The target is a helix-turn-helix domain-containing protein from Streptomyces, possibly a single domain of it. The binding site spans helices and adjoining loops, and mixes acidic side chains with histidines, arginines and small alanine and glycine residues.

Target sequence: MLRLATDVLREKATEAGHETQEDIAGHAGIDRSALSRLMAGHTTPTLATVRRLAMAYGVPMDDLVIERVPVKATGAPKVHGRPEPVQRVPA

Starting binder, a 114-residue nanobody: QVQLVESGGGLVQAGGSLRLSCAASGSISGIYSMGWYRQAPGKQRELVAAIFSNGYTKYADSVKGRFTLSRDNAKNTVYLQMNSLKPEDTAVYYCNVVSRGSYWGQGTQVTVSS

Predicted structure:
Amino acid sequence: MLRLATDVLREKATEAGHETQEDIAGHAGIDRSALSRLMAGHTTPTLATVRRLAMAYGVPMDDLVIERVPVKATGAPKVHGRPEPVQRVPA
Amino acid sequence: QVQLVESGGGLVQAGGSLRLSCAASGSISGIYSMGWYRQAPGKQRELVAAIFSNGYTKYADSVKGRFTLSRDNAKNTVYLQMNSLKPEDTAVYYCNVVSRGSYWGQGTQVTVSS
Repeated sequence: MLRLATDVLREKATEAGHETQEDIAGHAGIDRSALSRLMAGHTTPTLATVRRLAMAYGVPMDDLVIERVPVKATGAPKVHGRPEPVQRVPA
Repeated sequence: QVQLVESGGGLVQAGGSLRLSCAASGSISGIYSMGWYRQAPGKQRELVAAIFSNGYTKYADSVKGRFTLSRDNAKNTVYLQMNSLKPEDTAVYYCNVVSRGSYWGQGTQVTVSS
């Protein structure tokens, strides 16, 4: 499943002096509540949202999305060597 | 495409005032952000002040109480009134406008002498 690359967005926002999600949402012209859910990893970003953030911060769109694979709870072959990361940066 | 016209920079003595202006024109549809960022030699660019889409205005802590950002929506213009200027305010000031894209001015030099 595709999710927002929150690490990348936080880095660019910090470089721009945008300290809060309200700053980021206002700068990029996106809904604050939608951004909160995206930053928490709860929703898949729309193409339009990714484009707005990319344009607002001068970042390639591909840098703002990550592919996230759920880790199976039981019966999963844990002999994979490592579990998949579930999420990286909460809002 | 969007064109930005910056004006109002220059040399001023400490304690003085300047007013920067940035007018956006061209293919503008919906402006989400207008503001000023500055970069001193050897420093990273930093936010000075910005007005965001909900009317929220953010100021850097270093300029609060001295600088005032205002916007004329009819002219798509943002103004930065800079009072009580200090030598550490010396920098190139860049206007940034975000609409369908993010656009930057060429920069205007502000020099504050003691």

Residues are numbered sequentially along each chain, not by an antibody scheme. All structures and binding effects came from computation, not experiment. Each round mutated the working design, the best binder so far, and was compared with it.

Round 1 changed Tyr32 to Leu and Ser33 to Asn in CDR1, and the model made this variant far less likely to bind. Tyr32 had rested against the target's Ala28, Gly29 and Arg52, hydrogen-bonding to the arginine, while Ser33 had hydrogen-bonded to target His27. No reliable pose emerged. Leucine cannot hydrogen-bond through its side chain and asparagine is bulkier than serine, so either could have been responsible.

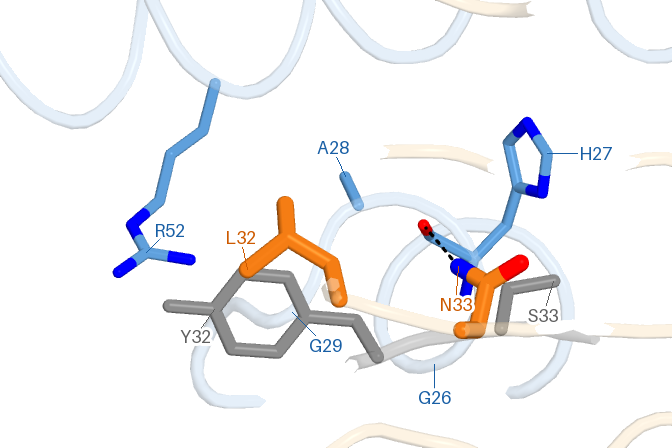
Tyr32 to Leu and Ser33 to Asn near target His27 and Arg52, with old side chains gray, new ones orange and target residues blue. Here and below, any dashes link polar atoms that lie close in one sampled model; the description keeps to bonds found in a majority of the models.

In round 2, Ser102 to Phe in CDR3 was computed to be unfavorable. The ring added target Met55 to the serine's contact with Ala56, but binder Ser53 lost its backbone-to-backbone hydrogen bond with target Gly26. The added bulk may have shifted the binder.

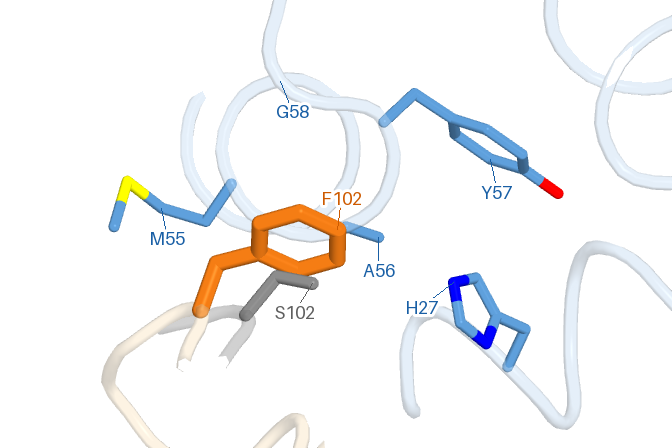
Ser102 to Phe beside target Met55 and Ala56.

Round 3 paired Phe52 to Met in CDR2 with Ser99 to Arg in CDR3, for a large predicted loss. Phe52 had lain against the target's Asp23, Gly26 and His27, and Ser99 had grazed target Arg52. The variant could not be placed with confidence. Losing the flat ring and bringing two arginines together were both plausible causes.

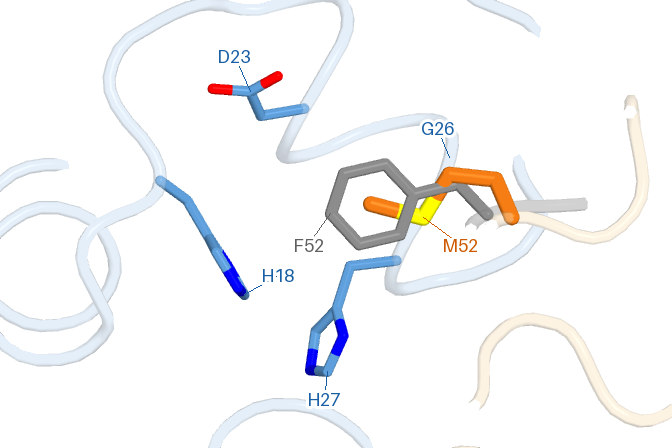
Phe52 to Met, overlaid on the earlier pose, with target Asp23, Gly26 and His27.

Phe52 to Asp, alone in round 4, was expected to give a much weaker binder. No dependable pose was found. Aspartate probably sacrificed the ring's packing while setting a negative charge beside target Asp23.

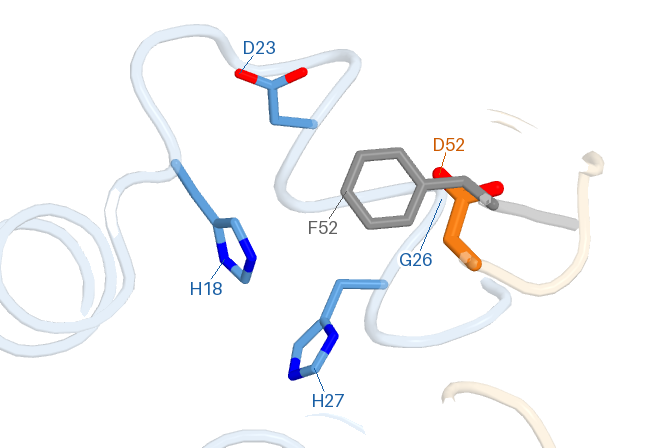
Phe52 to Asp near target Asp23, Gly26 and His27.

Round 5 combined Phe52 to Lys with Asn96 to Gln in CDR3 and was predicted to destabilize the complex severely. Asn96 had only brushed target His27, and the variant's placement was uncertain. Lysine might have paired with target Asp23, but charge evidently did not rescue this combination.

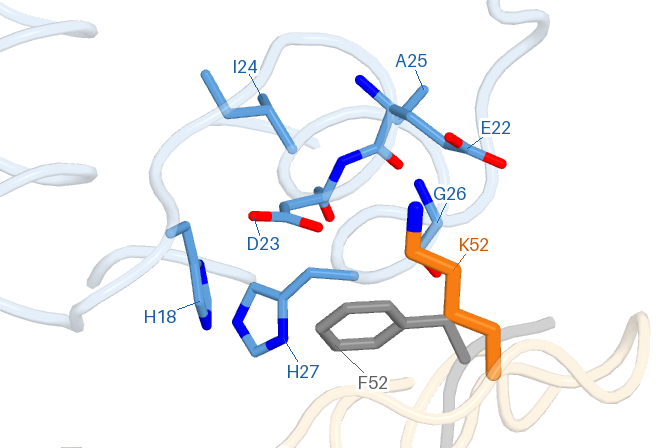
Phe52 to Lys, overlaid on the earlier pose, with target Asp23, Gly26 and His27.

Tyr32 to Gln and Ser99 to Glu together brought a predicted loss in round 6. Gln32 only skimmed the target's Gly26 to Gly29 stretch and Arg52, without the tyrosine's hydrogen bond. Glu99 made no lasting contact, despite having a charge complementary to that arginine. New packing between binder Tyr56 and target Asp23 apparently did not compensate.

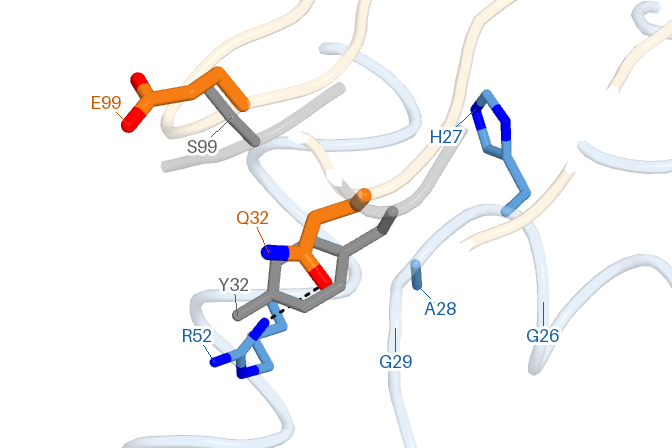
Tyr32 to Gln and Ser99 to Glu near target Ala28, Gly29 and Arg52.

In round 7, Tyr32 to Asp was computed to be strongly unfavorable. A salt bridge with target Arg52 was conceivable, but no credible pose formed. A carboxylate may be poorly suited to lying beside the backbone carbonyls around target Ala28 and Gly29.

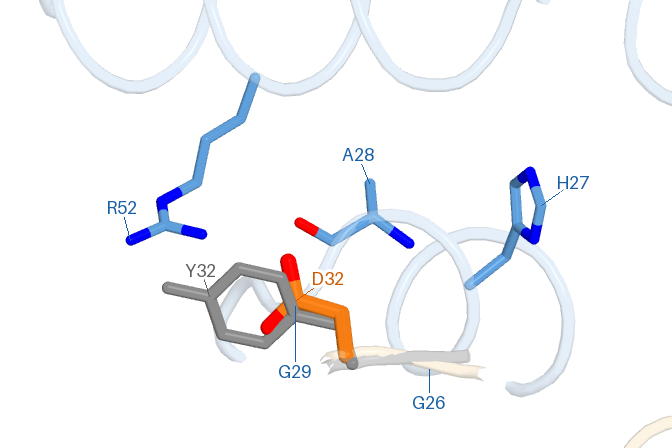
Tyr32 to Asp, overlaid on the earlier pose, with target Ala28, Gly29 and Arg52.

Round 8 changed Arg100 to Asn in CDR3, making the nanobody more likely to bind, by the model. Both side chains only grazed the target's Arg51 and Met55, while binder framework residue Tyr37 gained contact with target Ala16. Local contacts did not explain the result, though removing a positive charge near Arg51 may have eased repulsion. Asn100 entered the working design.

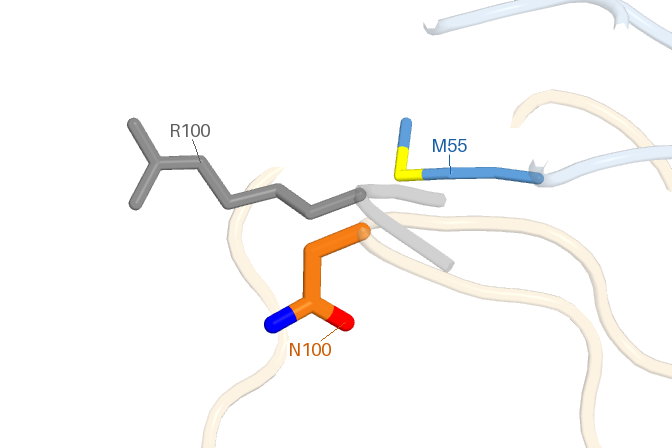
Arg100 to Asn beside target Met55.

Round 9 introduced Tyr32 to Phe and Phe52 to Asn, and the result was expected to be a far weaker binder. Its position on the target was unresolved. The pair removed both the hydroxyl available to target Arg52 and the ring covering target Gly26 and His27, so the effects could not be separated.

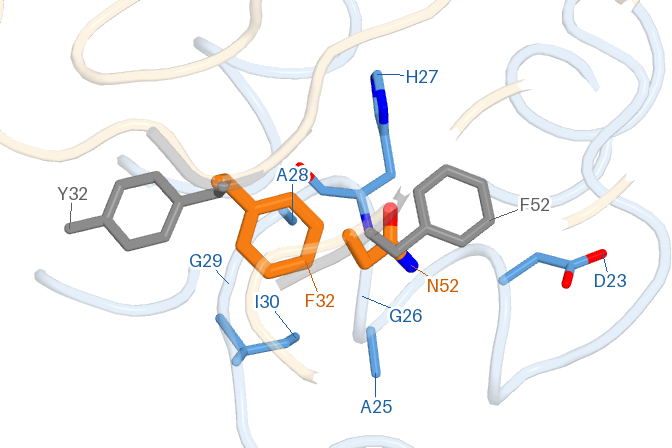
Tyr32 to Phe and Phe52 to Asn, overlaid on the earlier pose, with target Asp23, Gly26, His27 and Ala28.

A large predicted loss followed Phe52 to Tyr and Val98 to Ile in round 10. Tyr52 kept the target's Gly26 and His27 but lost Asp23, and Ile98 in CDR3 kept His27 but lost Ala56. Binder Ser53 gave up its hydrogen bonds to target Gly26, and binder Asp61 approached the like-charged target Glu19. Although binder Asn100 and Ser102 gained contacts with target Arg51 and Met55, respectively, the enlarged side chains seemed to unseat CDR2.

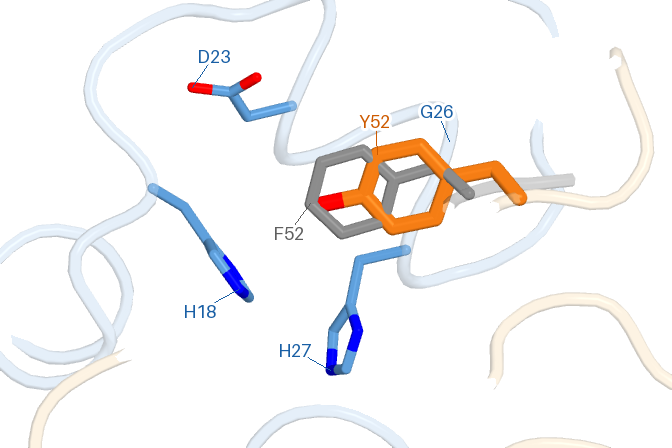
Phe52 to Tyr near target Asp23, Gly26 and His27.

Ser102 to Val, in round 11, was predicted to destabilize the complex. Valine leaned on target Met55 instead of Ala56, and binder Tyr32 lost its hydrogen bond to target Arg52. As with phenylalanine, a hydrophobic contact here coincided with a lost hydrogen bond elsewhere.

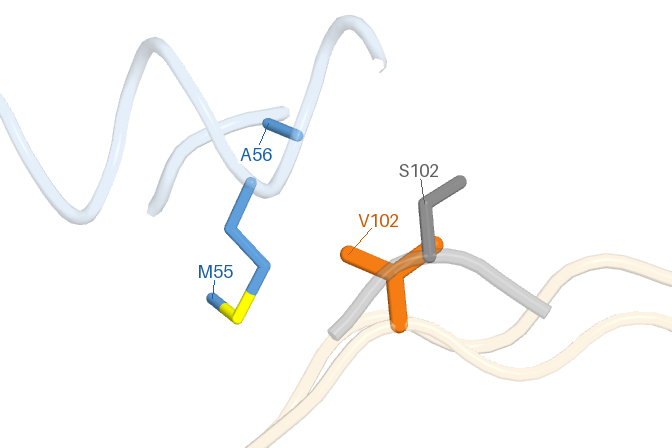
Ser102 to Val beside target Met55 and Ala56.

In round 12, Ser29 to Asp in CDR1 left predicted binding essentially unchanged. Neither residue made steady contact with the target, which probably explained the indifference, although binder Tyr37 slipped off target Ala16. The mutation was not retained.

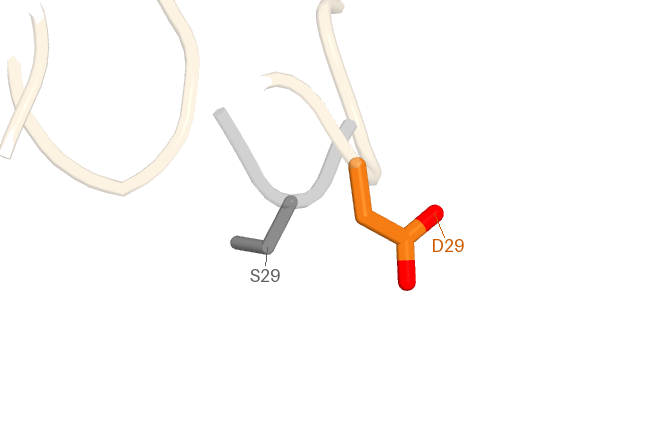
Ser29 to Asp, with no target residue close enough to draw.

Round 13 changed Thr57 to Leu and Lys58 to Asn in CDR2, leaving a variant much less likely to bind, by the model. Thr57 had made no stable contact, whereas Lys58 had formed salt bridges with the target's Glu19 and Asp23. No trustworthy pose remained. Loss of that charge pairing was the likelier cause, though it was not tested alone.

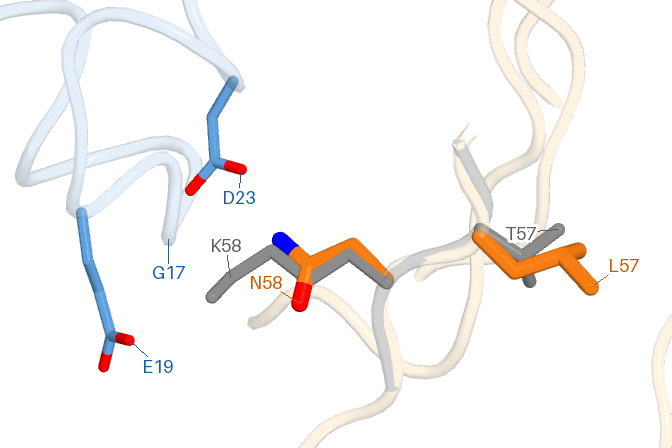
Lys58 to Asn and Thr57 to Leu, overlaid on the earlier pose, with target Gly17, Glu19 and Asp23.

Tyr32 to Ser gave a predicted gain in round 14. Serine gave up the ring's packing but still hydrogen-bonded to target Arg52, and added a bond to the backbone of target His27. The backbone of binder Ser99 also bonded to Arg52, and binder Tyr56 settled against target Glu22. Meanwhile, binder Tyr37 left target Ala16 and binder Ser53 lost its backbone-to-backbone bond with target Gly26. A small, neutral hydroxyl, which the Leu, Gln, Asp and Phe variants all lacked, may have allowed a closer approach while preserving the arginine bond. Ser32 was carried forward.

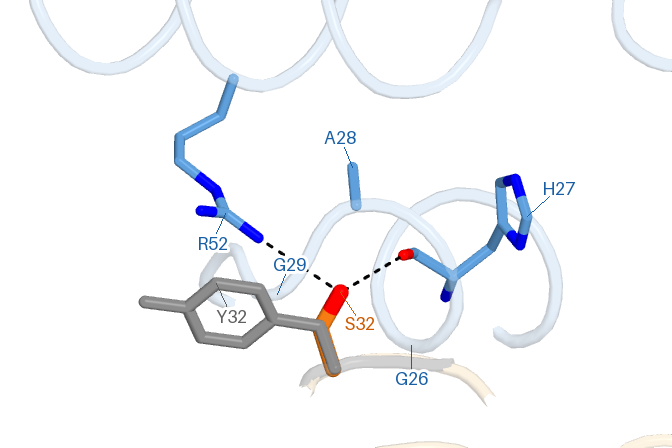
Tyr32 to Ser near target His27, Ala28, Gly29 and Arg52.

Round 15 combined Asn54 to Tyr in CDR2 with Ser102 to Asn and was computed to be favorable. Asn54 had barely reached the target's Glu22 and Gly26, whereas Tyr54 lay on Ala25 and Gly26 and hydrogen-bonded to the Ile30 backbone. Asn102 turned slight contact with the target's Met55 and Ala56 into hydrogen bonds to their backbone and packing against Met55. Binder Ser53 regained its backbone pairing with target Gly26. Both new side chains appeared to satisfy exposed backbone groups, but their shares of the gain were unknown. Both joined the working design.

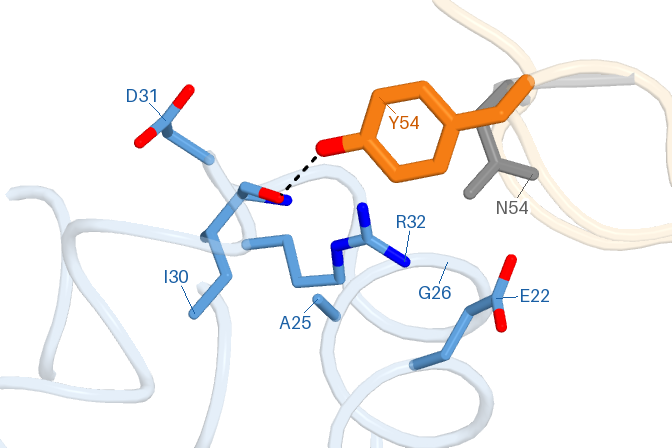
Asn54 to Tyr near target Ala25, Gly26 and Ile30.

With Gly30 to Tyr in CDR1 and Thr57 to Leu, round 16 yielded what was expected to be a weaker binder. Tyr30 pressed against target Arg52, which glycine had only brushed, and Leu57 stayed clear of the target. Binder Ser99 and Tyr54 lost their hydrogen bonds to target Arg52 and Ile30, respectively, and binder Lys58 lost packing with target Glu19. The new ring may have disturbed the fit, although the leucine could have contributed.

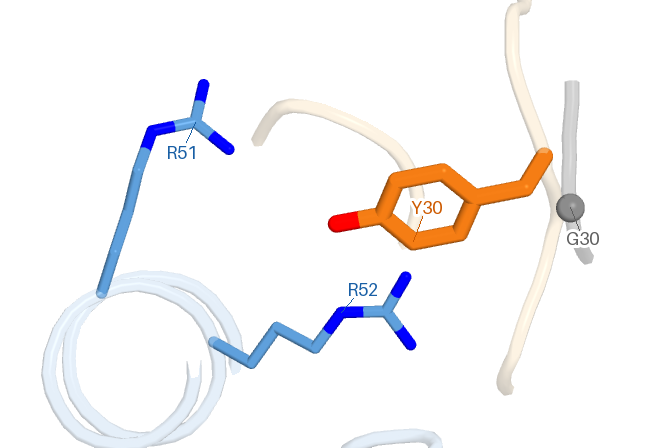
Gly30 to Tyr beside target Arg51 and Arg52.

In round 17, Phe52 to His was predicted to destabilize the complex greatly. Phenylalanine had spanned the target's His18, Asp23, Gly26 and His27, but histidine retained only Gly26. Binder Tyr54 lost its bond to target Ile30, and binder Lys58 its packing on target Glu19. A smaller, more polar ring apparently could not fill this surface.

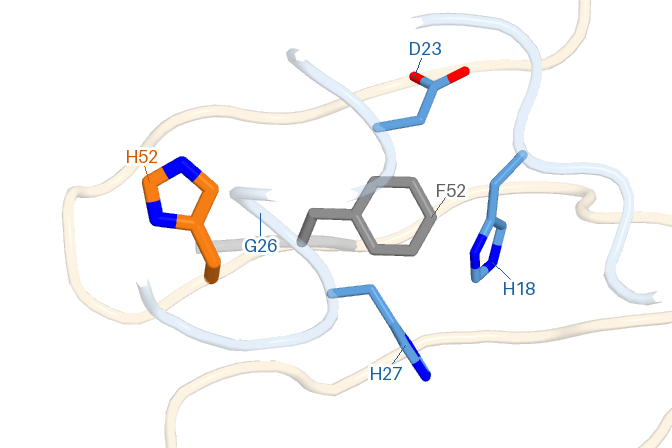
Phe52 to His near target His18, Asp23, Gly26 and His27.

Round 18 changed Tyr54 to His and Asn102 to Met, a predicted loss. His54 still covered the target's Ala25 and Gly26 but no longer bonded to Ile30. Met102 only skimmed target Met55, Ala56 and Gly58, without the asparagine's hydrogen bonds. Binder Tyr37 switched its hydrogen bond from target His18 to the Ala16 backbone, and binder Ser53 lost its backbone pairing with target Gly26. Packing alone seemed insufficient at one or both mutated positions.

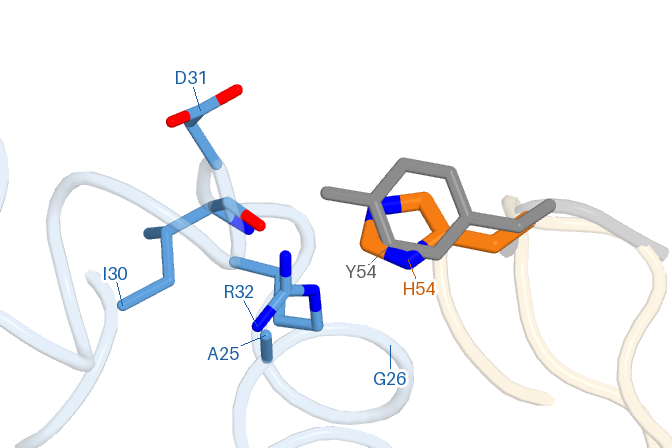
Tyr54 to His near target Ala25, Gly26 and Ile30.

The best design was that of round 15, carrying Tyr32 to Ser, Asn54 to Tyr, Arg100 to Asn and Ser102 to Asn. It had a confidently modelled interface and was expected to be a much stronger binder than the starting nanobody.

Final sequence: QVQLVESGGGLVQAGGSLRLSCAASGSISGISSMGWYRQAPGKQRELVAAIFSYGYTKYADSVKGRFTLSRDNAKNTVYLQMNSLKPEDTAVYYCNVVSNGNYWGQGTQVTVSS

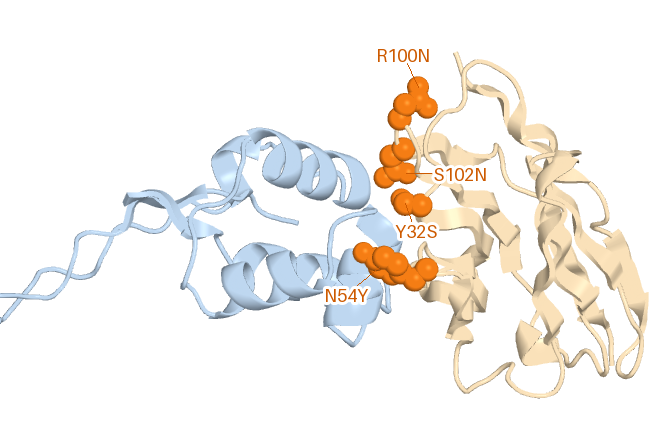
The final complex, with the target pale blue, the binder pale orange and side chains that differ from the start as orange spheres.

Overall, the predictions favored a nonpolar ring surrounded by well-placed polar groups. Binder Phe52 covered the target's His18, Asp23, Gly26 and His27, and every variant replacing it fared far worse. Nearby, the modelled interface used binder Lys58 against target Glu19 and Asp23, binder Tyr56 against Glu22 and Asp23, and binder Ser33 and Tyr37 against His27 and His18, respectively.

The predictions also favored neutral side chains able to hydrogen-bond to the target's backbone: binder Ser32 to His27, Ser53 to Gly26, Tyr54 to Ile30, and Asn102 to Met55 and Ala56. Asparagine was preferred to arginine at binder position 100, near target Arg51. They argued against aspartate at binder positions 32 and 52, hydrophobic side chains at 102, and, less certainly, losing the positive charge at 58 or adding bulk that gains local packing at the expense of existing hydrogen bonds.